# Design review: a minibinder against a YcxB-like protein

The target was a YcxB-like C-terminal domain-containing protein from Alteromonadales.

Target sequence: MTISYQFTLDKAYLEECFDESLPHSPHQTPKYGFAGSFIGIGMGLIIFTDIGGVAPYIMVGLGILEFISFYYRRPWWLTRQMWSRASNSTVTITLNEDGIESKNPYTESLLEWDQIKEIIHTPKGMLFVNYKGQQTYLSKAFMPADSESYIEKQIAVYKVKITR

Its site was largely helical, with broad nonpolar surfaces bordered by charged and polar residues.

Starting binder, 65 residues: SEVAVLRIILAPLKKRLEDQREREGPSPDRDEIERIIEAGPSSDEELIRVIGEAAFAIYFLPHPP

The two are predicted to dock like this:
Amino acid sequence: MTISYQFTLDKAYLEECFDESLPHSPHQTPKYGFAGSFIGIGMGLIIFTDIGGVAPYIMVGLGILEFISFYYRRPWWLTRQMWSRASNSTVTITLNEDGIESKNPYTESLLEWDQIKEIIHTPKGMLFVNYKGQQTYLSKAFMPADSESYIEKQIAVYKVKITR
Amino acid sequence: SEVAVLRIILAPLKKRLEDQREREGPSPDRDEIERIIEAGPSSDEELIRVIGEAAFAIYFLPHPP
């Protein structure tokens, strides 16, 4: 049995992908300890010591950069994805006995069922995490109605954690 | 104290690059960062360049959200 469907990798899809994946990202918050300590120690060294050199300024800069990078991570990620050649292309998803096959005009990939560590159900889709920590997002909006049951049947023999 | 400050800066950057390499692809030359941590930079310019390359890999290269 094989299930196949298509969608366009447009900005709306990429926005959904980012927003649905973010709560489950290993980097979902800024490193407050890193940022705060670097700013604090760096400024303390500048103000209260004669240490000199560029190192304390680098500490302050890196701490500030951490906050800026975290605050703007959404528009930056979206911009880089929209500049890729795959943006606005038609992606074909095939669910079969081997796994989840993804095709676009430029690449083809397969996420094998035995390589999936965890499946996270998000409000709008499903997030597949492999044993290398890589995440693949599939929106439920484009899935045929029997796609979820098919996936559950295929993974039944493997140790896949289901998070709802 | 300058050595201590350099280690405080470089050790966390090295760790973050190592973590990203498994998920995010290539990172700056790990051996160069280790040499600077162990022996110190040969110039301020070298230190700024290496830190800049590390920061670029950590903050500006694309990786999953």

The binder's first helix lay against target Phe34, Phe38, Ala55, Met59 and Leu62. Its third helix and tail reached target Leu65, Trp76, Trp77 and Phe18. All structures and binding outcomes here were predicted by computation, not measured. Substitutions always refer to the binder, and each design was compared with the baseline, the best design up to that point.

## 1. Leu13→Glu

Under Leu13→Glu, predicted affinity fell sharply. Leu13, in the binder's first helix, had rested against target Leu62, and the variant could not be placed reliably. A carboxylate was probably too costly to bury on this nonpolar surface.

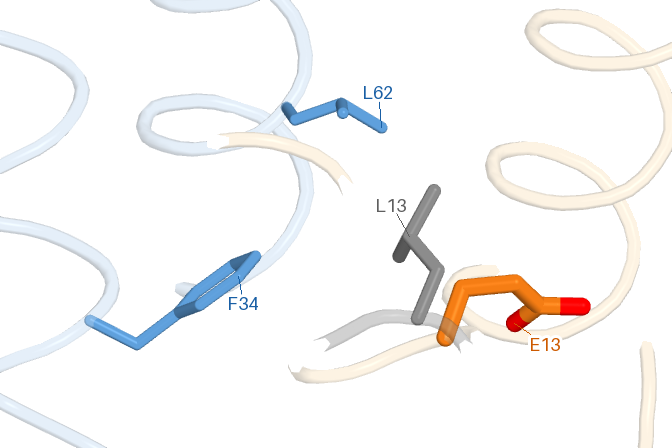
Leu13→Glu laid onto the earlier pose, with the old side chain gray, the new one orange, and target Phe34 and Leu62 blue. Each close-up shows one of several predicted models, with close polar atoms joined by dashes; the text goes by what most predictions agree on, which may be fewer bonds.

## 2. Ser1→Trp

Modelled binding after Ser1→Trp was reduced. The binder's N-terminal serine had only grazed target Ile51, and tryptophan gave no dependable binding arrangement. Its bulk may have been hard to accommodate, though so faint a contact explained little.

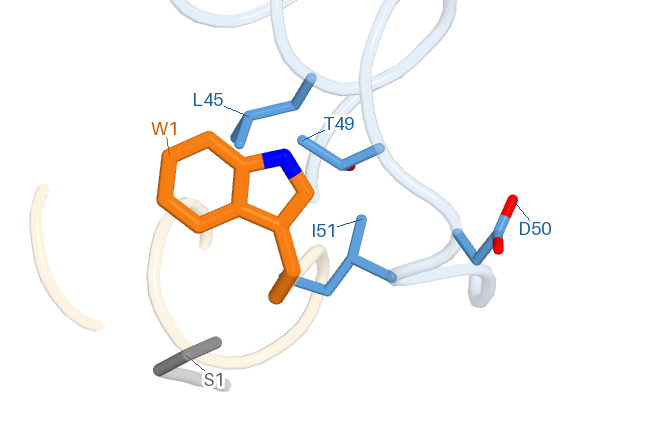
Ser1→Trp laid onto the earlier pose, near target Leu45, Thr49, Asp50 and Ile51.

## 3. Ile9→Arg

The Ile9→Arg variant was predicted to bind worse and was dropped. Ile9, in the binder's first helix, had sat against target Ala55 and Met59. With arginine the binder's placement became uncertain, suggesting that a long, charged side chain suited this hydrophobic patch poorly.

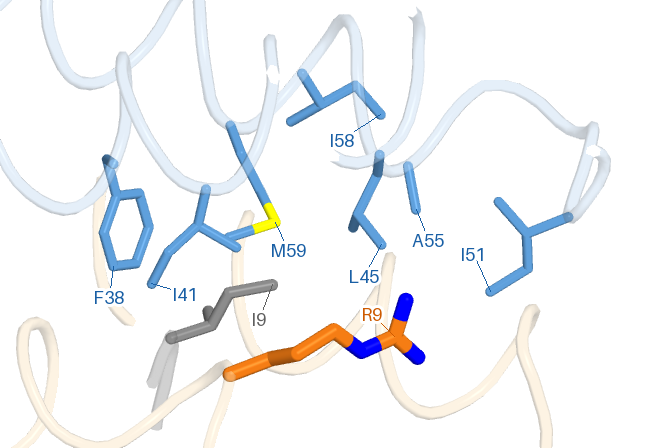
Ile9→Arg among target Phe38, Ala55, Ile58 and Met59.

## 4. Glu53→Ala

The binder bearing Glu53→Ala was predicted to engage the target far more tightly than the baseline, and replaced it. Neither residue at this third-helix position made a persistent target contact. Elsewhere, the backbone of binder Arg23 gained a hydrogen bond to target Gln134. Alanine may have stabilized the helix or removed an unfavorable charge, but the contacts did not explain so large a gain.

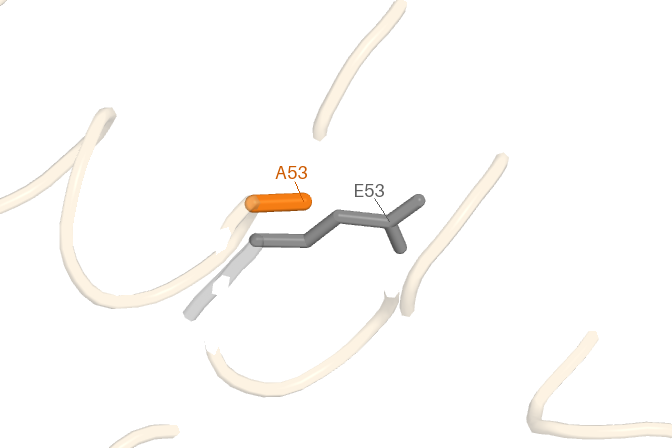
Glu53→Ala, with no target residue close enough to draw.

## 5. Arg16→Ile

The Arg16→Ile variant showed much poorer computed binding. From the first helix, binder Arg16 had formed a salt bridge with target Glu66 and leaned on target Phe34 and Lys31. Isoleucine yielded no trustworthy model of the complex. Arginine's reach and charge pairing apparently outweighed any repulsion from the lysine.

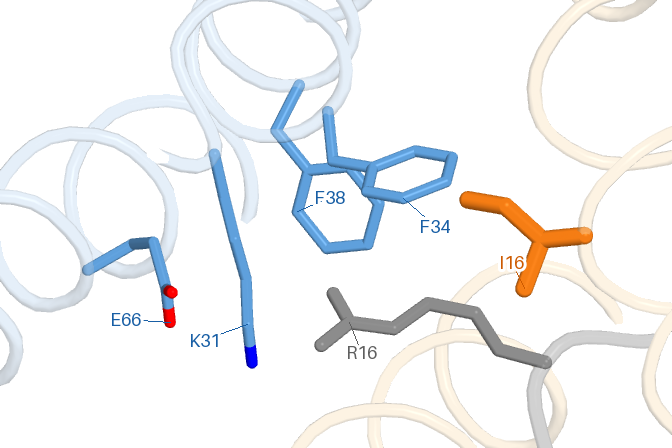
Arg16→Ile with target Lys31, Phe34, Phe38 and Glu66.

## 6. Glu24→Met

Glu24→Met was predicted to enhance affinity and was carried forward. In the loop after the first helix, glutamate had merely brushed target Gln134, whereas methionine hydrogen-bonded to it through the binder backbone. Binder Arg23 lost its own bond to that residue, and binder Ile9 picked up contact with target Ala55. Methionine may therefore have helped indirectly, by altering how the loop sat.

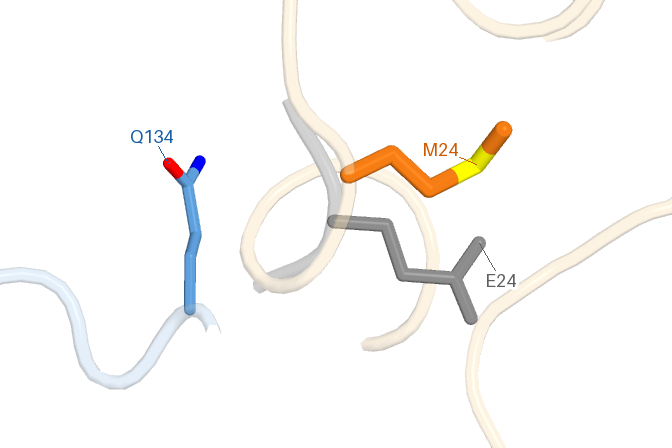
Glu24→Met beside target Gln134.

## 7. Asp19→Glu

Under Asp19→Glu, computed affinity hardly moved, and the baseline stood. This first-helix aspartate had no lasting target contact, while the longer glutamate formed a salt bridge with target Lys31. The pairing perhaps only repaid its cost in lost hydration and flexibility.

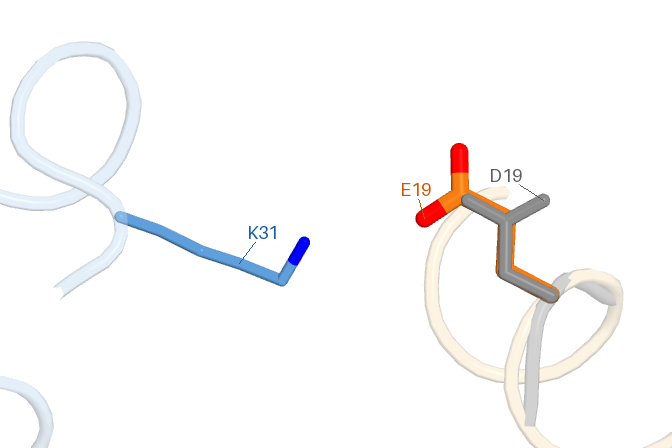
Asp19→Glu beside target Lys31.

## 8. Pro65→Ile

Predicted binding after Pro65→Ile improved, and the substitution joined the baseline. The binder's C-terminal proline had contacted target Phe18 and Trp77, with a backbone hydrogen bond to target Ser25. Isoleucine kept these and also reached target Leu22, probably filling the hydrophobic patch more completely.

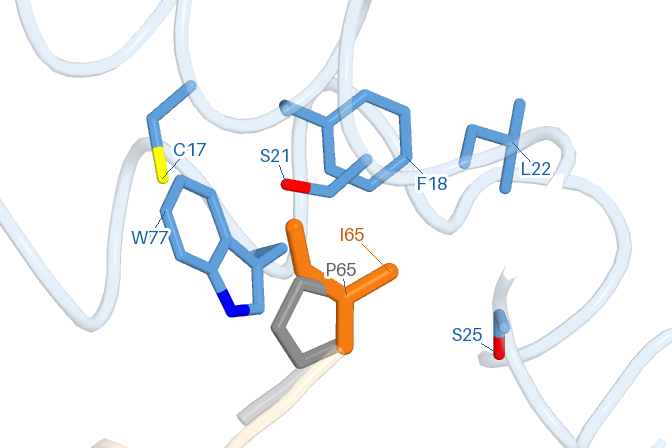
Pro65→Ile with target Phe18, Leu22, Ser25 and Trp77.

## 9. Phe60→Lys

The Phe60→Lys variant was dropped, with far worse modelled binding. At the end of the third helix, binder Phe60 had lain against target Trp76. Lysine left the complex poorly defined, plausibly because a flexible, charged chain could not replace the packing between aromatic rings.

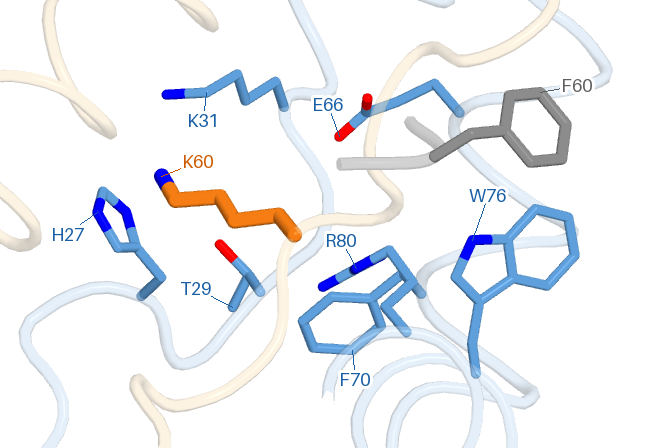
Phe60→Lys laid onto the earlier pose, near target Glu66, Phe70, Trp76 and Arg80.

## 10. Ile9→Phe

The binder bearing Ile9→Phe was expected to hold the target less tightly than the baseline. Isoleucine had by now contacted target Phe38, Ala55, Ile58 and Met59; phenylalanine kept Phe38 and Met59 but traded the others for target Ile41.

Neighboring contacts shifted too. Binder Pro12 lost target Phe34, and binder Leu13 exchanged target Leu62 for Phe38, while binder Val5 and Ala55 gained target Pro56 and Leu62, respectively. The larger ring seemingly pushed the first helix into a poorer fit.

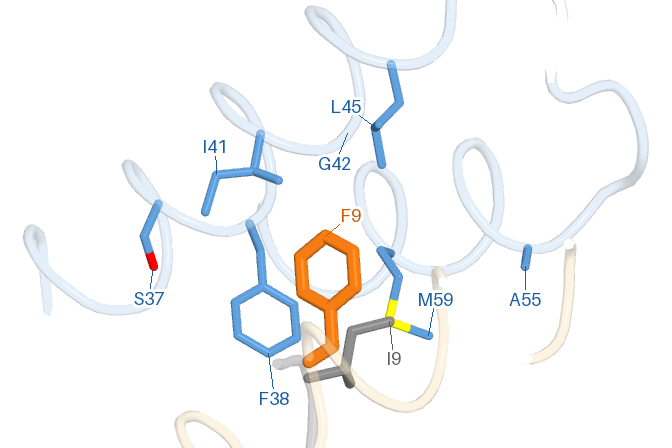
Ile9→Phe among target Phe38, Ile41, Ala55 and Met59.

## 11. Ser27→Leu

The Ser27→Leu variant showed much poorer predicted binding. Serine, in the loop before the second helix, had made only glancing contact with target Thr107, and the variant had no reliable placement. That contact did not account for the loss, but serine often caps the start of a helix, which leucine's side chain cannot do.

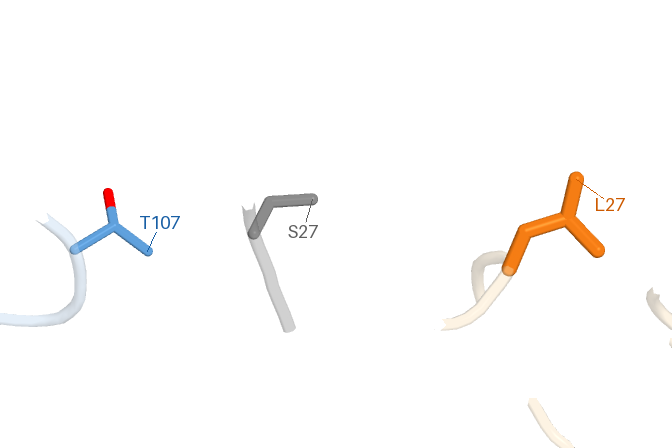
Ser27→Leu laid onto the earlier pose, beside target Thr107.

## 12. Met24→Gln

Met24→Gln was computed to reduce affinity, so methionine stayed. The loop's backbone hydrogen bond to target Gln134 gave way to a marginal contact. Gains elsewhere, including a salt bridge from binder Asp29 to target Arg85, did not compensate. Since glutamate also ranked below methionine, this position may prefer a less polar side chain.

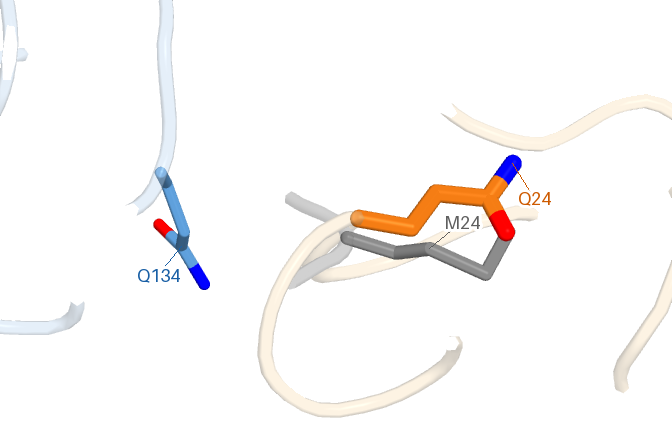
Met24→Gln beside target Gln134.

## 13. Arg23→Gln

Under Arg23→Gln, modelled affinity stayed about level, and arginine was retained. At the end of the first helix, it had touched and hydrogen-bonded to target His27. Glutamine bonded instead to the backbone of target Lys132, apparently an even exchange.

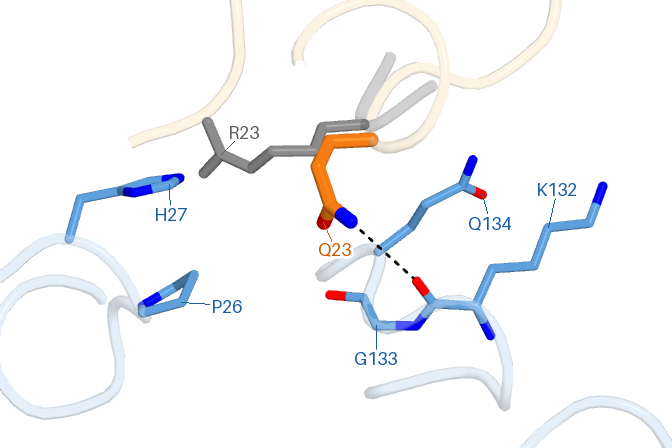
Arg23→Gln with target His27, Lys132 and Gln134.

## 14. Phe60→Ile

Computed binding after Phe60→Ile was reduced. Isoleucine still touched target Trp76 and added a backbone hydrogen bond to it. However, binder Ile9, Leu13 and Glu22 lost their respective contacts with target Ala55, Leu62 and Gln134. Together with the lysine result, this suggested that nonpolar character helped, but that the ring seated the whole binder better.

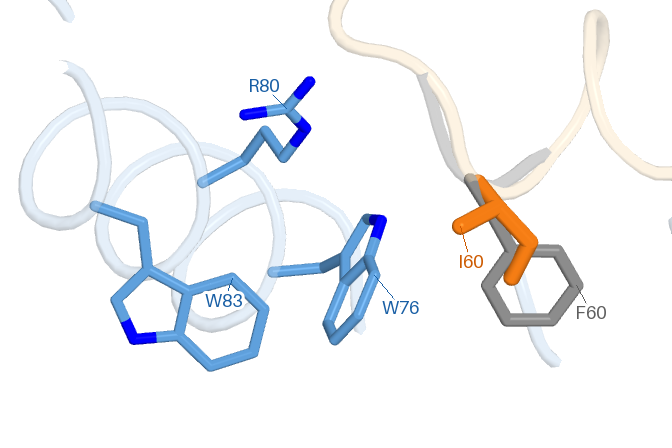
Phe60→Ile with target Trp76, Arg80 and Trp83.

## 15. Ile9→Glu

The Ile9→Glu variant was predicted to bind far worse and was set aside. Glutamate kept contact with target Phe38, Ile58 and Met59 and hydrogen-bonded to the Met59 backbone, but lost target Ala55. As with arginine, the likely cost was placing charge among nonpolar residues.

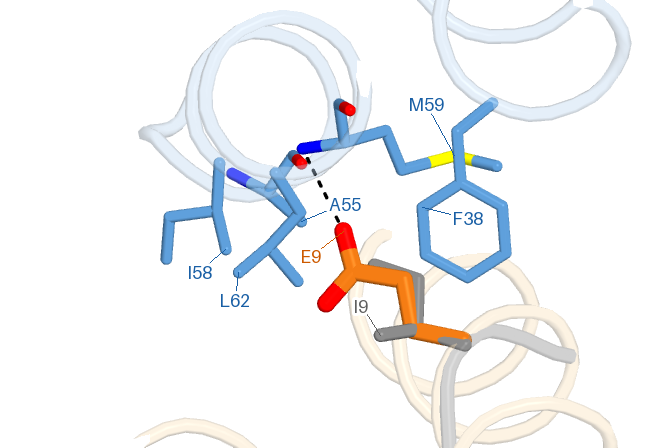
Ile9→Glu among target Phe38, Ala55, Ile58, Met59 and Leu62.

## 16. Ile65→Leu

The binder bearing Ile65→Leu was modelled to engage the target about as tightly as the baseline, which kept isoleucine. Leucine preserved the terminal contacts and added target Ser21, while binder Leu61 lost a backbone hydrogen bond to target Arg80. The patch seemed to accept either branched shape.

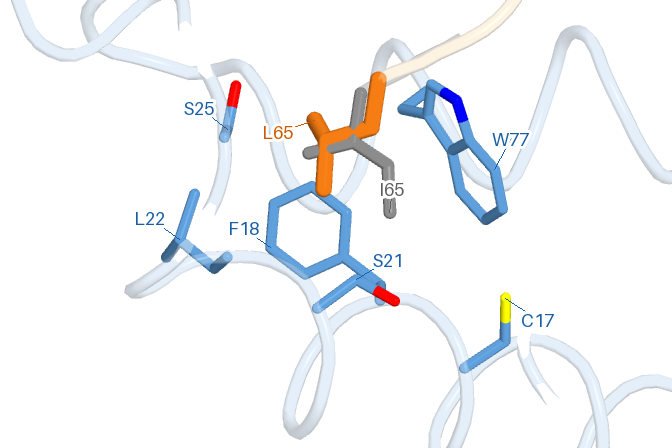
Ile65→Leu with target Phe18, Ser21, Leu22, Ser25 and Trp77.

## 17. Pro28→His

Pro28→His was predicted to reduce affinity greatly. Proline, opening the binder's second helix, had rested on target Thr107. Histidine held no stable target contact, and binder Glu22 lost its backbone hydrogen bond to target Gln134. Proline probably supplied both a compact contact and rigidity for the adjoining loop.

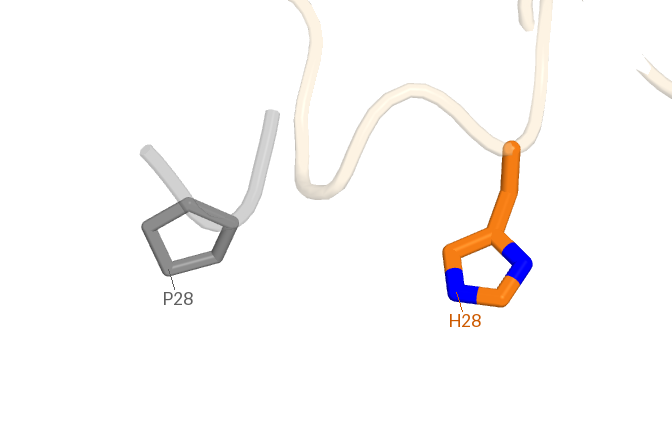
Pro28→His with the old binder laid onto the new pose and no target residue close enough to draw.

## The best design

The best design was design 8, combining Glu53→Ala, Glu24→Met and Pro65→Ile. Its predicted binding was far better than that of the start, and its interface was modelled with confidence.

Final sequence: SEVAVLRIILAPLKKRLEDQRERMGPSPDRDEIERIIEAGPSSDEELIRVIGAAAFAIYFLPHPI

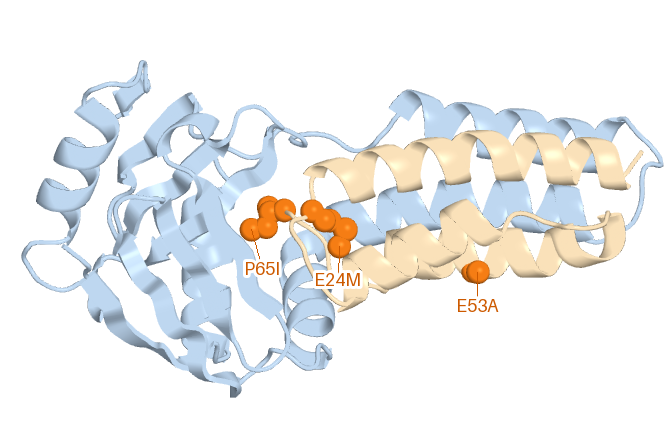
The final complex, with the target pale blue, the binder pale orange, and side chains that differ from the start as orange spheres.

## What this target wants

The predictions favor a nonpolar face on the binder's first helix, with aliphatic Ile9 and Leu13 covering the patch around target Phe38, Met59 and Leu62. Beside it, they favor binder Arg16 pairing with target Glu66, which also hydrogen-bonded to the untested binder Tyr59. Toward the C-terminus, they favor aromatic Phe60 on the binder against target Trp76, and isoleucine or leucine at position 65 against target Phe18, Leu22 and Trp77.

Away from these patches, the preferred binder residues were Met24, Ser27, Pro28 and Ala53, possibly because they support the binder's own shape. Positions 19 and 23 tolerated the polar exchanges tried, without benefit.

The predictions disfavor charge at binder positions 9, 13 and 60, aromatic bulk at 1 and 9, and larger replacements at 27 and 28. An added hydrogen bond or salt bridge did not by itself ensure better predicted binding.